# Editing an antibody Fv against a bacterial DUF4242 domain-containing protein

Target, a DUF4242 domain-containing protein, possibly one domain of it (residues unprefixed): MPKFLTFHCEPEKTWEKLEEAYKQLAKETTAVWIRTYYQREKGRRICEWDAPSEESIIVIFKRMCITWEEILSVEEILPMRWR

Starting Fv (heavy chain H:, light chain L:, each numbered sequentially): VH: QVQLVQSGAEVKKPGSSVKVSCKASGGTYDYYDIGWVRQAPGQGLEWVGSVFFAAEYPNYARKFQGRVTITADKSSNIAYMELTSLRFEDTAVYYCAREGDYYKGSRSSGGFYAFAVWGQGTTVTVSS VL: QSALTQPPSASGSPGQSVTISCTGTYNDDNHFHGVSWYQQHAGKVPKLMIFEDSKRPSGVPDRFSGSKSGNTASLTVSGLQAEDEADYYCSSPINPNGGRVFGGGTKLTVL

Predicted complex (target, then binder):
Amino acid sequence: MPKFLTFHCEPEKTWEKLEEAYKQLAKETTAVWIRTYYQREKGRRICEWDAPSEESIIVIFKRMCITWEEILSVEEILPMRWR
Amino acid sequence: QVQLVQSGAEVKKPGSSVKVSCKASGGTYDYYDIGWVRQAPGQGLEWVGSVFFAAEYPNYARKFQGRVTITADKSSNIAYMELTSLRFEDTAVYYCAREGDYYKGSRSSGGFYAFAVWGQGTTVTVSS
Amino acid sequence: QSALTQPPSASGSPGQSVTISCTGTYNDDNHFHGVSWYQQHAGKVPKLMIFEDSKRPSGVPDRFSGSKSGNTASLTVSGLQAEDEADYYCSSPINPNGGRVFGGGTKLTVL
């Protein structure tokens, strides 16, 4: 399944509001949320997804009124491959 | 330079259906909604529904659920709104409207969840 | 579904400032920053004046400003001019379904 990174900047969101959103994102099965890297001080997030397409992620965002800065299709390069 | 051009005026009888088209042209963004907003004579704006064009994924106002179908044809860049079981109170101007342009890494003339570009409107008159 | 409440009318003299309020009955501040404002002259199509609470599209004069605090958004028109006479609508996305709602509109009269 293709891998994506989604980039968000929502500095006004509290942790309580993010936690509520994460509970709903964790239930999605078509586009699967894997993890989020969160820069709390600036409200910036990088979310990792396994999904069939970029559009499948955007449908979730629009349903939940989530905004995003950028969505990148990516491949993992892991150092274990050479160890 | 996004433009939306709608189909012409319709006169319909109660109980019938109407299908309005909205052809989109121009723009540089791939991921936008086309929304349908109506305005009855002397009344305010009322959201009917939208379609996320790239995924052809619709969303409807609860009031219209079951009577409205909104579709997108990506190959022709046309969105459609079909309203069935027409009533006298469905007489209105029906606008299509598109979310604002944004470019990856920036937003220039509109943003998320705001209708930046409007079609000319299609008058639908329901009369016996 | 939540309603957005606007005063039905507002007025001011040329050069003055007028503020139009938009108050929600549903708490959806939690997930987005998306109040937009539209201007509609009689017989014309709506025009986007403010998006994402306070941002102006290119070509909208800076005498139009928007703000939001809690469940209330405001559109302020400063340096009021005759051409500002129009109907003004606020709009917001609706959680959790991703829909939209419009306020009932405010008729702004320039005296």

All structures, and all judgements of whether binding rises, falls or holds, are computed rather than measured.

## L:P96K

Is L:P96K predicted to help, hurt or be neutral?

Result: Neutral, so the starting design remains the parent, the best design so far. In CDR-L3, proline and lysine alike only graze the target's R63.

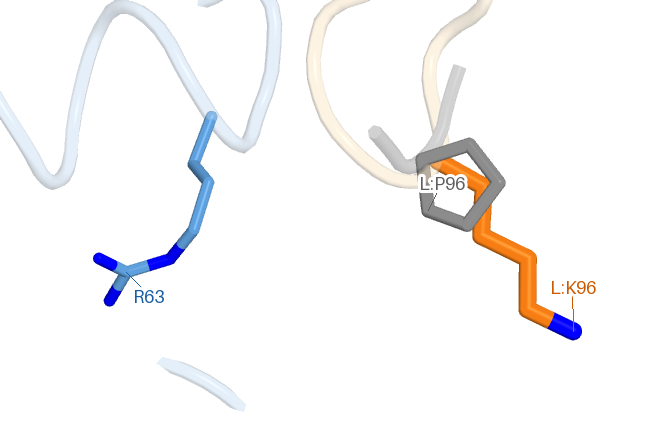
L:P96K near R63, with the old side chain gray, the new one orange and target residues blue. Throughout, dashed lines are the polar contacts of just the one model drawn; the description keeps to bonds found in a majority of the models.

## H:R107H

How does H:R107H affect predicted binding?

Result: It is about unchanged, and the parent stays. Neither arginine nor histidine makes a lasting target contact from this CDR-H3 position.

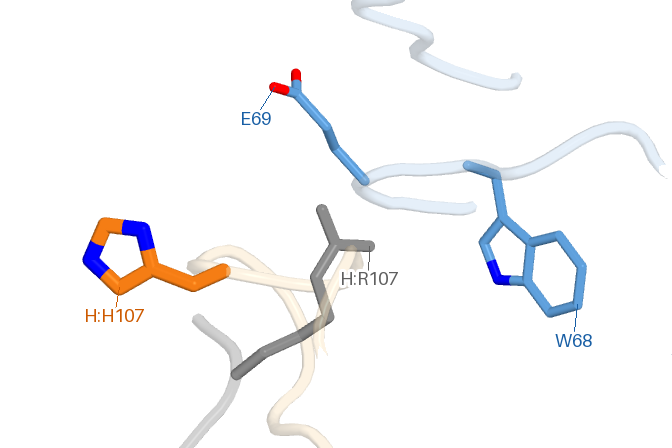
H:R107H with W68 and E69.

## H:Y31N

Is predicted binding lower or higher after H:Y31N?

Result: Far lower. The CDR-H1 tyrosine lies against E54, E55 and I58 on a target helix and hydrogen-bonds to E55. Asparagine probably cannot cover that surface, though the mutant's placement is too uncertain to assign contacts.

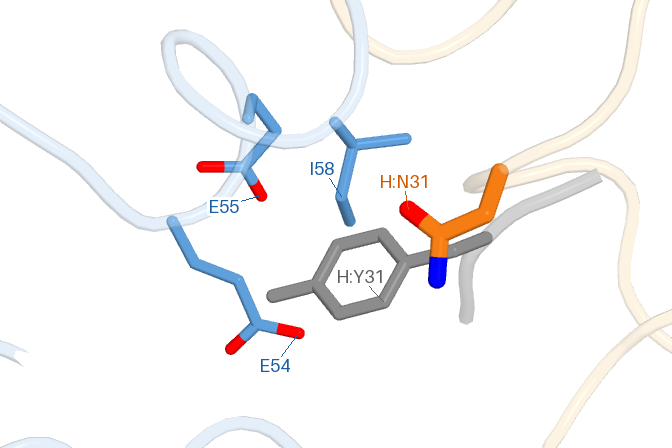
H:Y31N with E54, E55 and I58.

## H:D33V

Does H:D33V help, hurt or make no difference in the prediction?

Result: It hurts badly. This CDR-H1 aspartate rests against K62 and forms a salt bridge with it. The mutant cannot be placed reliably, plausibly because valine offers the lysine no countercharge.

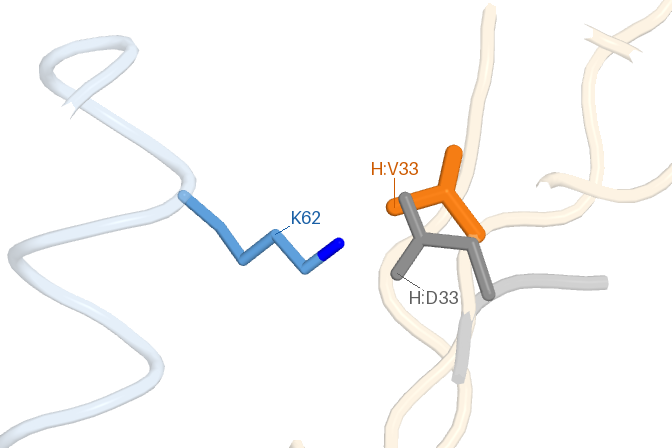
H:D33V with K62.

## H:S109R

What is the expected binding outcome of H:S109R?

Result: Improved binding, and this mutant becomes the parent. The CDR-H3 serine has no stable contact, whereas arginine lies against E69 and forms a backbone-to-backbone hydrogen bond with W68. The pose shifts: H:G110 also bonds to the W68 backbone and H:Y31 bonds to E54, while H:F112 leaves T67 and W68, and H:R107 nears the like-charged R44. A positive side chain probably suits this acidic stretch.

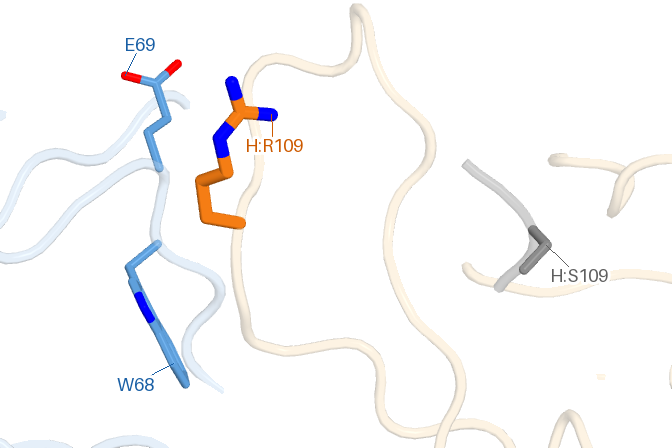
H:S109R with W68 and E69, the old binder overlaid on the new pose.

## H:R109E

Does modelled binding fall or rise with H:R109E?

Result: It falls, so arginine stays. Glutamate loses hold of W68 and E69, and the pose shifts, undoing the new H:G110 and H:Y31 bonds and returning H:F112 to T67 and W68. Since serine also fails to engage here, losing arginine may matter as much as any repulsion from E69.

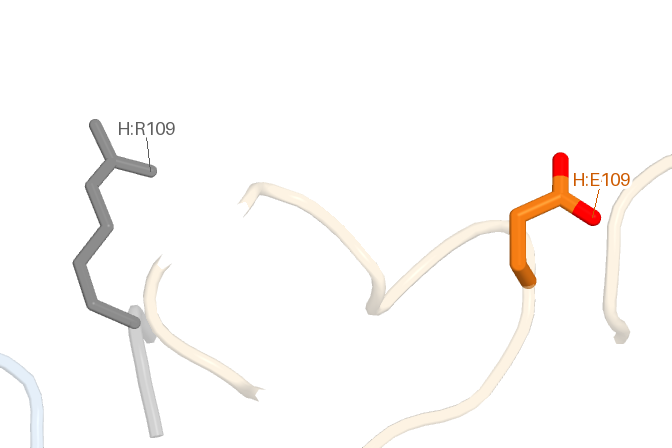
H:R109E, with the old binder overlaid on the new pose.

## H:S108H

How does the prediction rate H:S108H: helpful, harmful or neutral?

Result: Helpful, and the edit is carried forward. Serine skims T67, W68 and E69 from CDR-H3, and histidine skims only E69, so the contacts do not explain the gain.

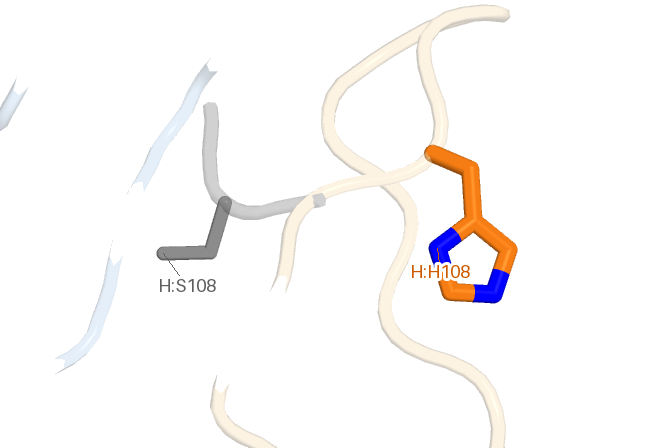
H:S108H, with the old binder overlaid on the new pose.

## L:N30E/L:N95T

What happens to computed binding with L:N30E/L:N95T?

Result: It improves, and both edits enter the parent. In CDR-L1, glutamate gives up asparagine's faint contact with K17 and E20. In CDR-L3, threonine loses asparagine's hydrogen bond to the M64 backbone but touches both M64 and C65, a nonpolar patch that may suit its methyl group. The L:F32 backbone gains a bond to K17, while L:G98 loses its backbone bond with R63. Neither edit can be credited alone.

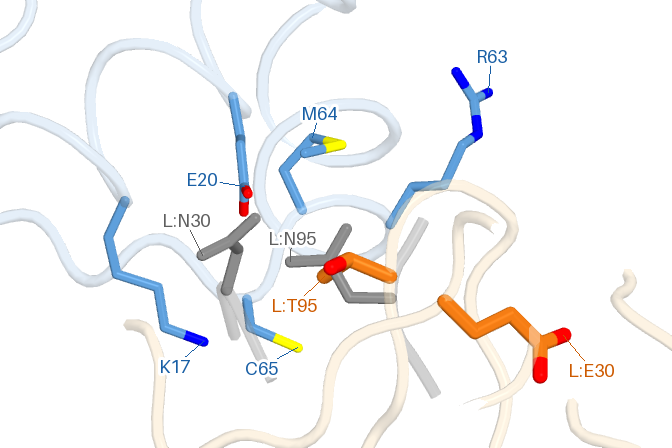
L:N30E/L:N95T with K17, E20, R63, M64 and C65.

## L:I94N

Is binding expected to be weaker or stronger after L:I94N?

Result: Much weaker. The CDR-L3 isoleucine only brushes R63 and C65, and asparagine only R63. However, the L:F32 bond to K17 and the L:P96 contact with M64 both vanish, suggesting that isoleucine's hydrophobic bulk supports the light-chain loops.

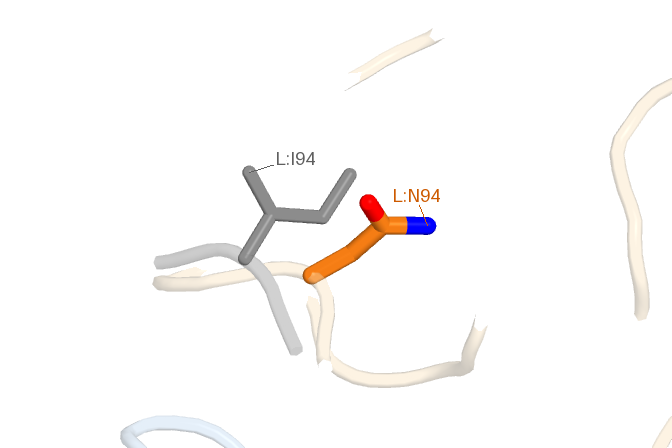
L:I94N in close-up.

## H:Y31R/L:G98A

Is H:Y31R/L:G98A modelled as a help, a harm or neither?

Result: A harm. Arginine forms a salt bridge with E54 and keeps a backbone bond to K62, but sacrifices tyrosine's bond to E55 and its fit against E54, E55 and I58. In CDR-L3, alanine meets R63 more closely than glycine, while L:P96 leaves Q24 and M64. The missing ring is a plausible cause, though the edits are not separated.

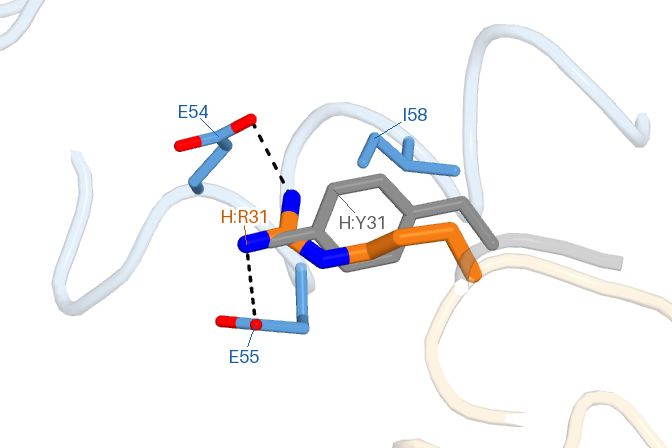
H:Y31R with E54, E55 and I58.

## H:F112N/L:P93I

How is binding predicted to respond to H:F112N/L:P93I?

Result: It is impaired. Neither phenylalanine nor asparagine holds the target from CDR-H3, and in CDR-L3 isoleucine meets C65 as proline does. L:G98 regains its bond with R63, but L:F32 loses K17 and L:T95 loses C65. Either edit might disturb the loops' shape.

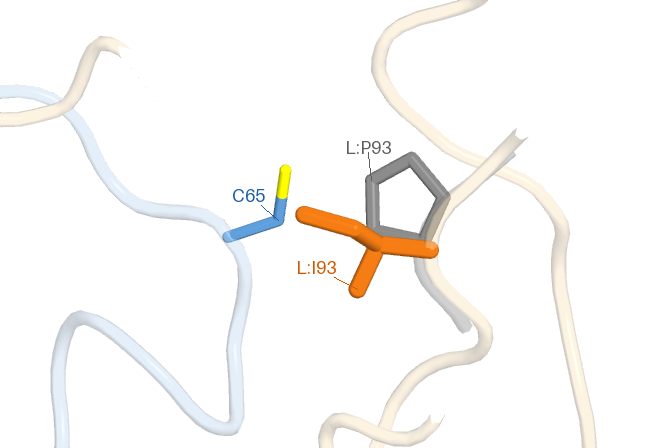
L:P93I with C65.

## H:G111L/L:G98I

Is computed binding lower or higher with H:G111L/L:G98I?

Result: Far lower. The CDR-H3 glycine lightly touches I66, T67 and W68, and the CDR-L3 glycine R63; neither replacement keeps a stable contact. H:Y57 gains a hydrogen bond to R63, but H:G110 loses its bond with W68, and H:Y31 those with E54 and K62. Bulk at either site may crowd the loops or restrict their backbones.

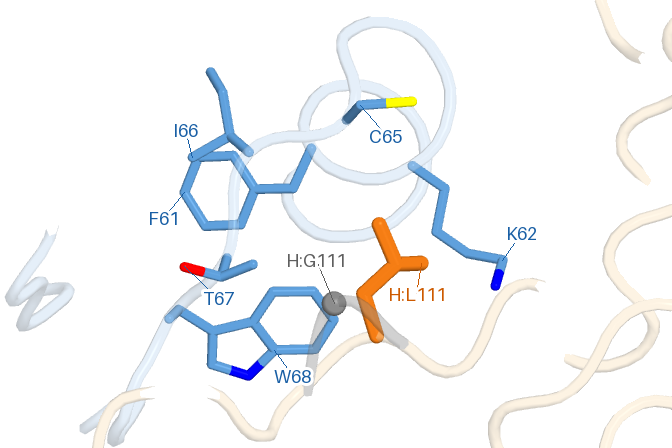
H:G111L with F61, K62, C65, I66, T67 and W68.

## H:Y31R/H:F52W

Should H:Y31R/H:F52W help, hurt or be neutral, going by the prediction?

Result: It hurts. Arginine keeps only the backbone bond to K62. In CDR-H2, tryptophan covers E55, I58, V59 and K62 just as phenylalanine does. H:R107 gains contact with E69, while H:D33 no longer fits closely against K62. Every mutant lacking H:Y31 fares worse, which points to the tyrosine without clearing tryptophan.

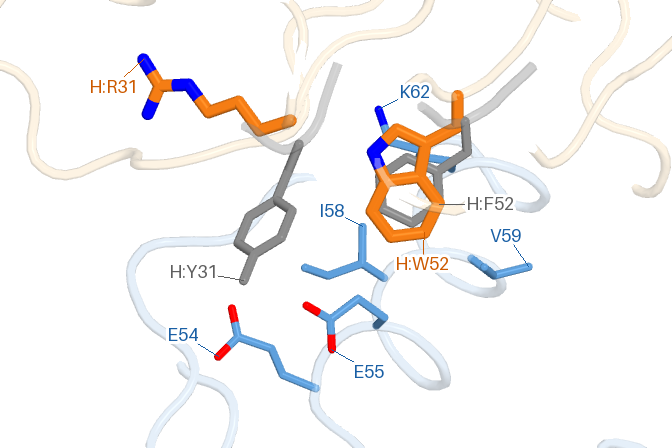
H:Y31R/H:F52W with E54, E55, I58, V59 and K62.

## L:H31Y

What does L:H31Y do to modelled binding?

Result: Very little, so histidine stays. Both rings lie against E20 from CDR-L1, but only histidine hydrogen-bonds to it. That bond appears dispensable when a ring remains.

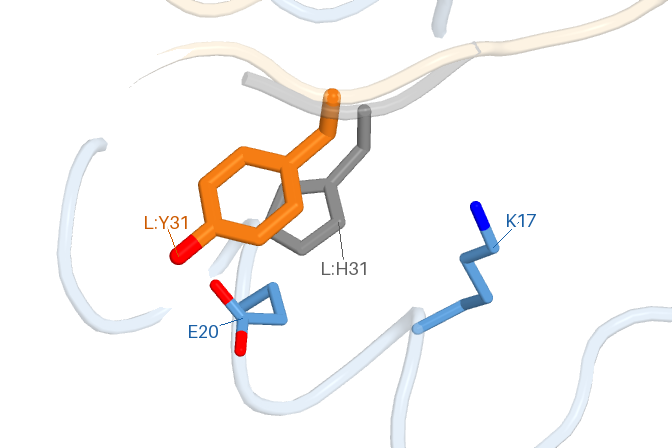
L:H31Y with K17 and E20.

## H:Y113N

Does predicted binding go down or up after H:Y113N?

Result: Down. The CDR-H3 tyrosine nestles against K62, C65 and I66 and hydrogen-bonds to the F61 and I66 backbones. Asparagine, probably too short to do either, just grazes C65. H:G110 also loses its bond with W68, although H:R107 gains contact with E69.

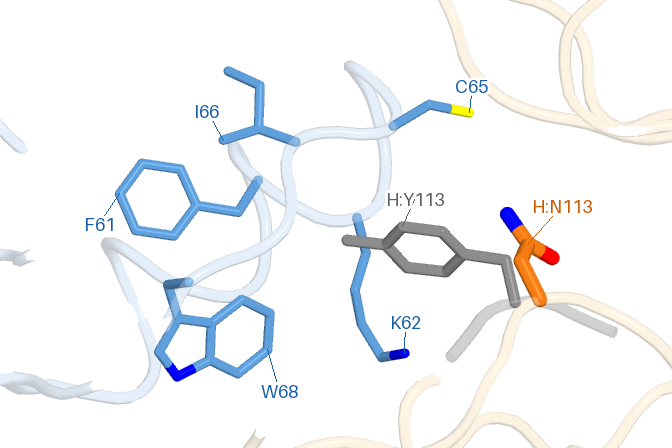
H:Y113N with F61, K62, C65, I66 and W68.

## H:E99Q

Is H:E99Q expected to help, hurt or change nothing?

Result: It hurts severely. The CDR-H3 glutamate forms a salt bridge with K62, which glutamine hardly reaches. The two are nearly the same size, so the missing charge is the likely cause.

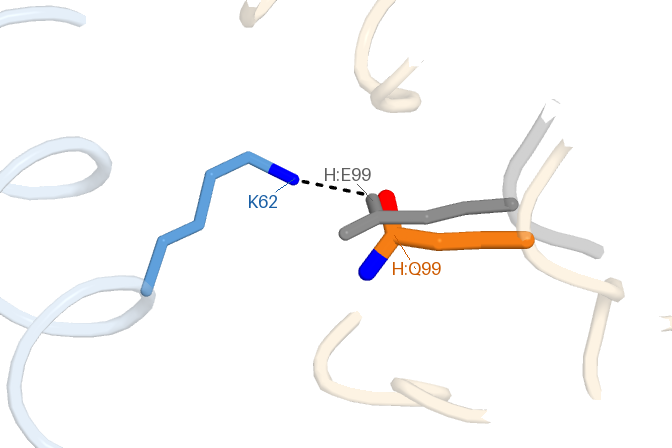
H:E99Q with K62.

## The best design and what the target favors

The best design carries H:S108H/H:S109R/L:N30E/L:N95T and is predicted to bind far better than the start, with a confidently modelled interface.

Final sequence: VH: QVQLVQSGAEVKKPGSSVKVSCKASGGTYDYYDIGWVRQAPGQGLEWVGSVFFAAEYPNYARKFQGRVTITADKSSNIAYMELTSLRFEDTAVYYCAREGDYYKGSRHRGGFYAFAVWGQGTTVTVSS VL: QSALTQPPSASGSPGQSVTISCTGTYNDDEHFHGVSWYQQHAGKVPKLMIFEDSKRPSGVPDRFSGSKSGNTASLTVSGLQAEDEADYYCSSPITPNGGRVFGGGTKLTVL

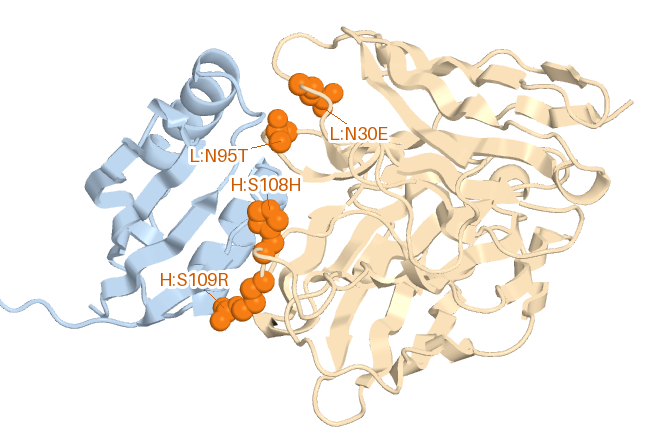
The final complex, with the target pale blue, the binder pale orange and side chains that differ from the start as orange spheres.

The predictions favor acidic side chains at both H:D33 and H:E99, paired with the target's K62. Aromatic rings surround that lysine: H:Y31 on E54, E55 and I58, H:F52 and H:Y57 over V59, and H:Y113, whose hydroxyl can reach the target backbone.

They also favor arginine at H:109, which in the final model forms salt bridges with E54 and E70 while its backbone and that of H:G110 bond with W68. Histidine is preferred to serine at H:108, for unclear reasons. On the light chain, L:P93, L:T95 and L:P96 give compact cover to M64 and C65, apparently supported by hydrophobic L:I94, and either histidine or tyrosine serves at L:31 against E20.

The predictions disfavor neutralising either partner of K62, replacing H:Y31 or H:Y113, putting an acid at H:109, making L:I94 polar, or enlarging H:G111 and L:G98 together.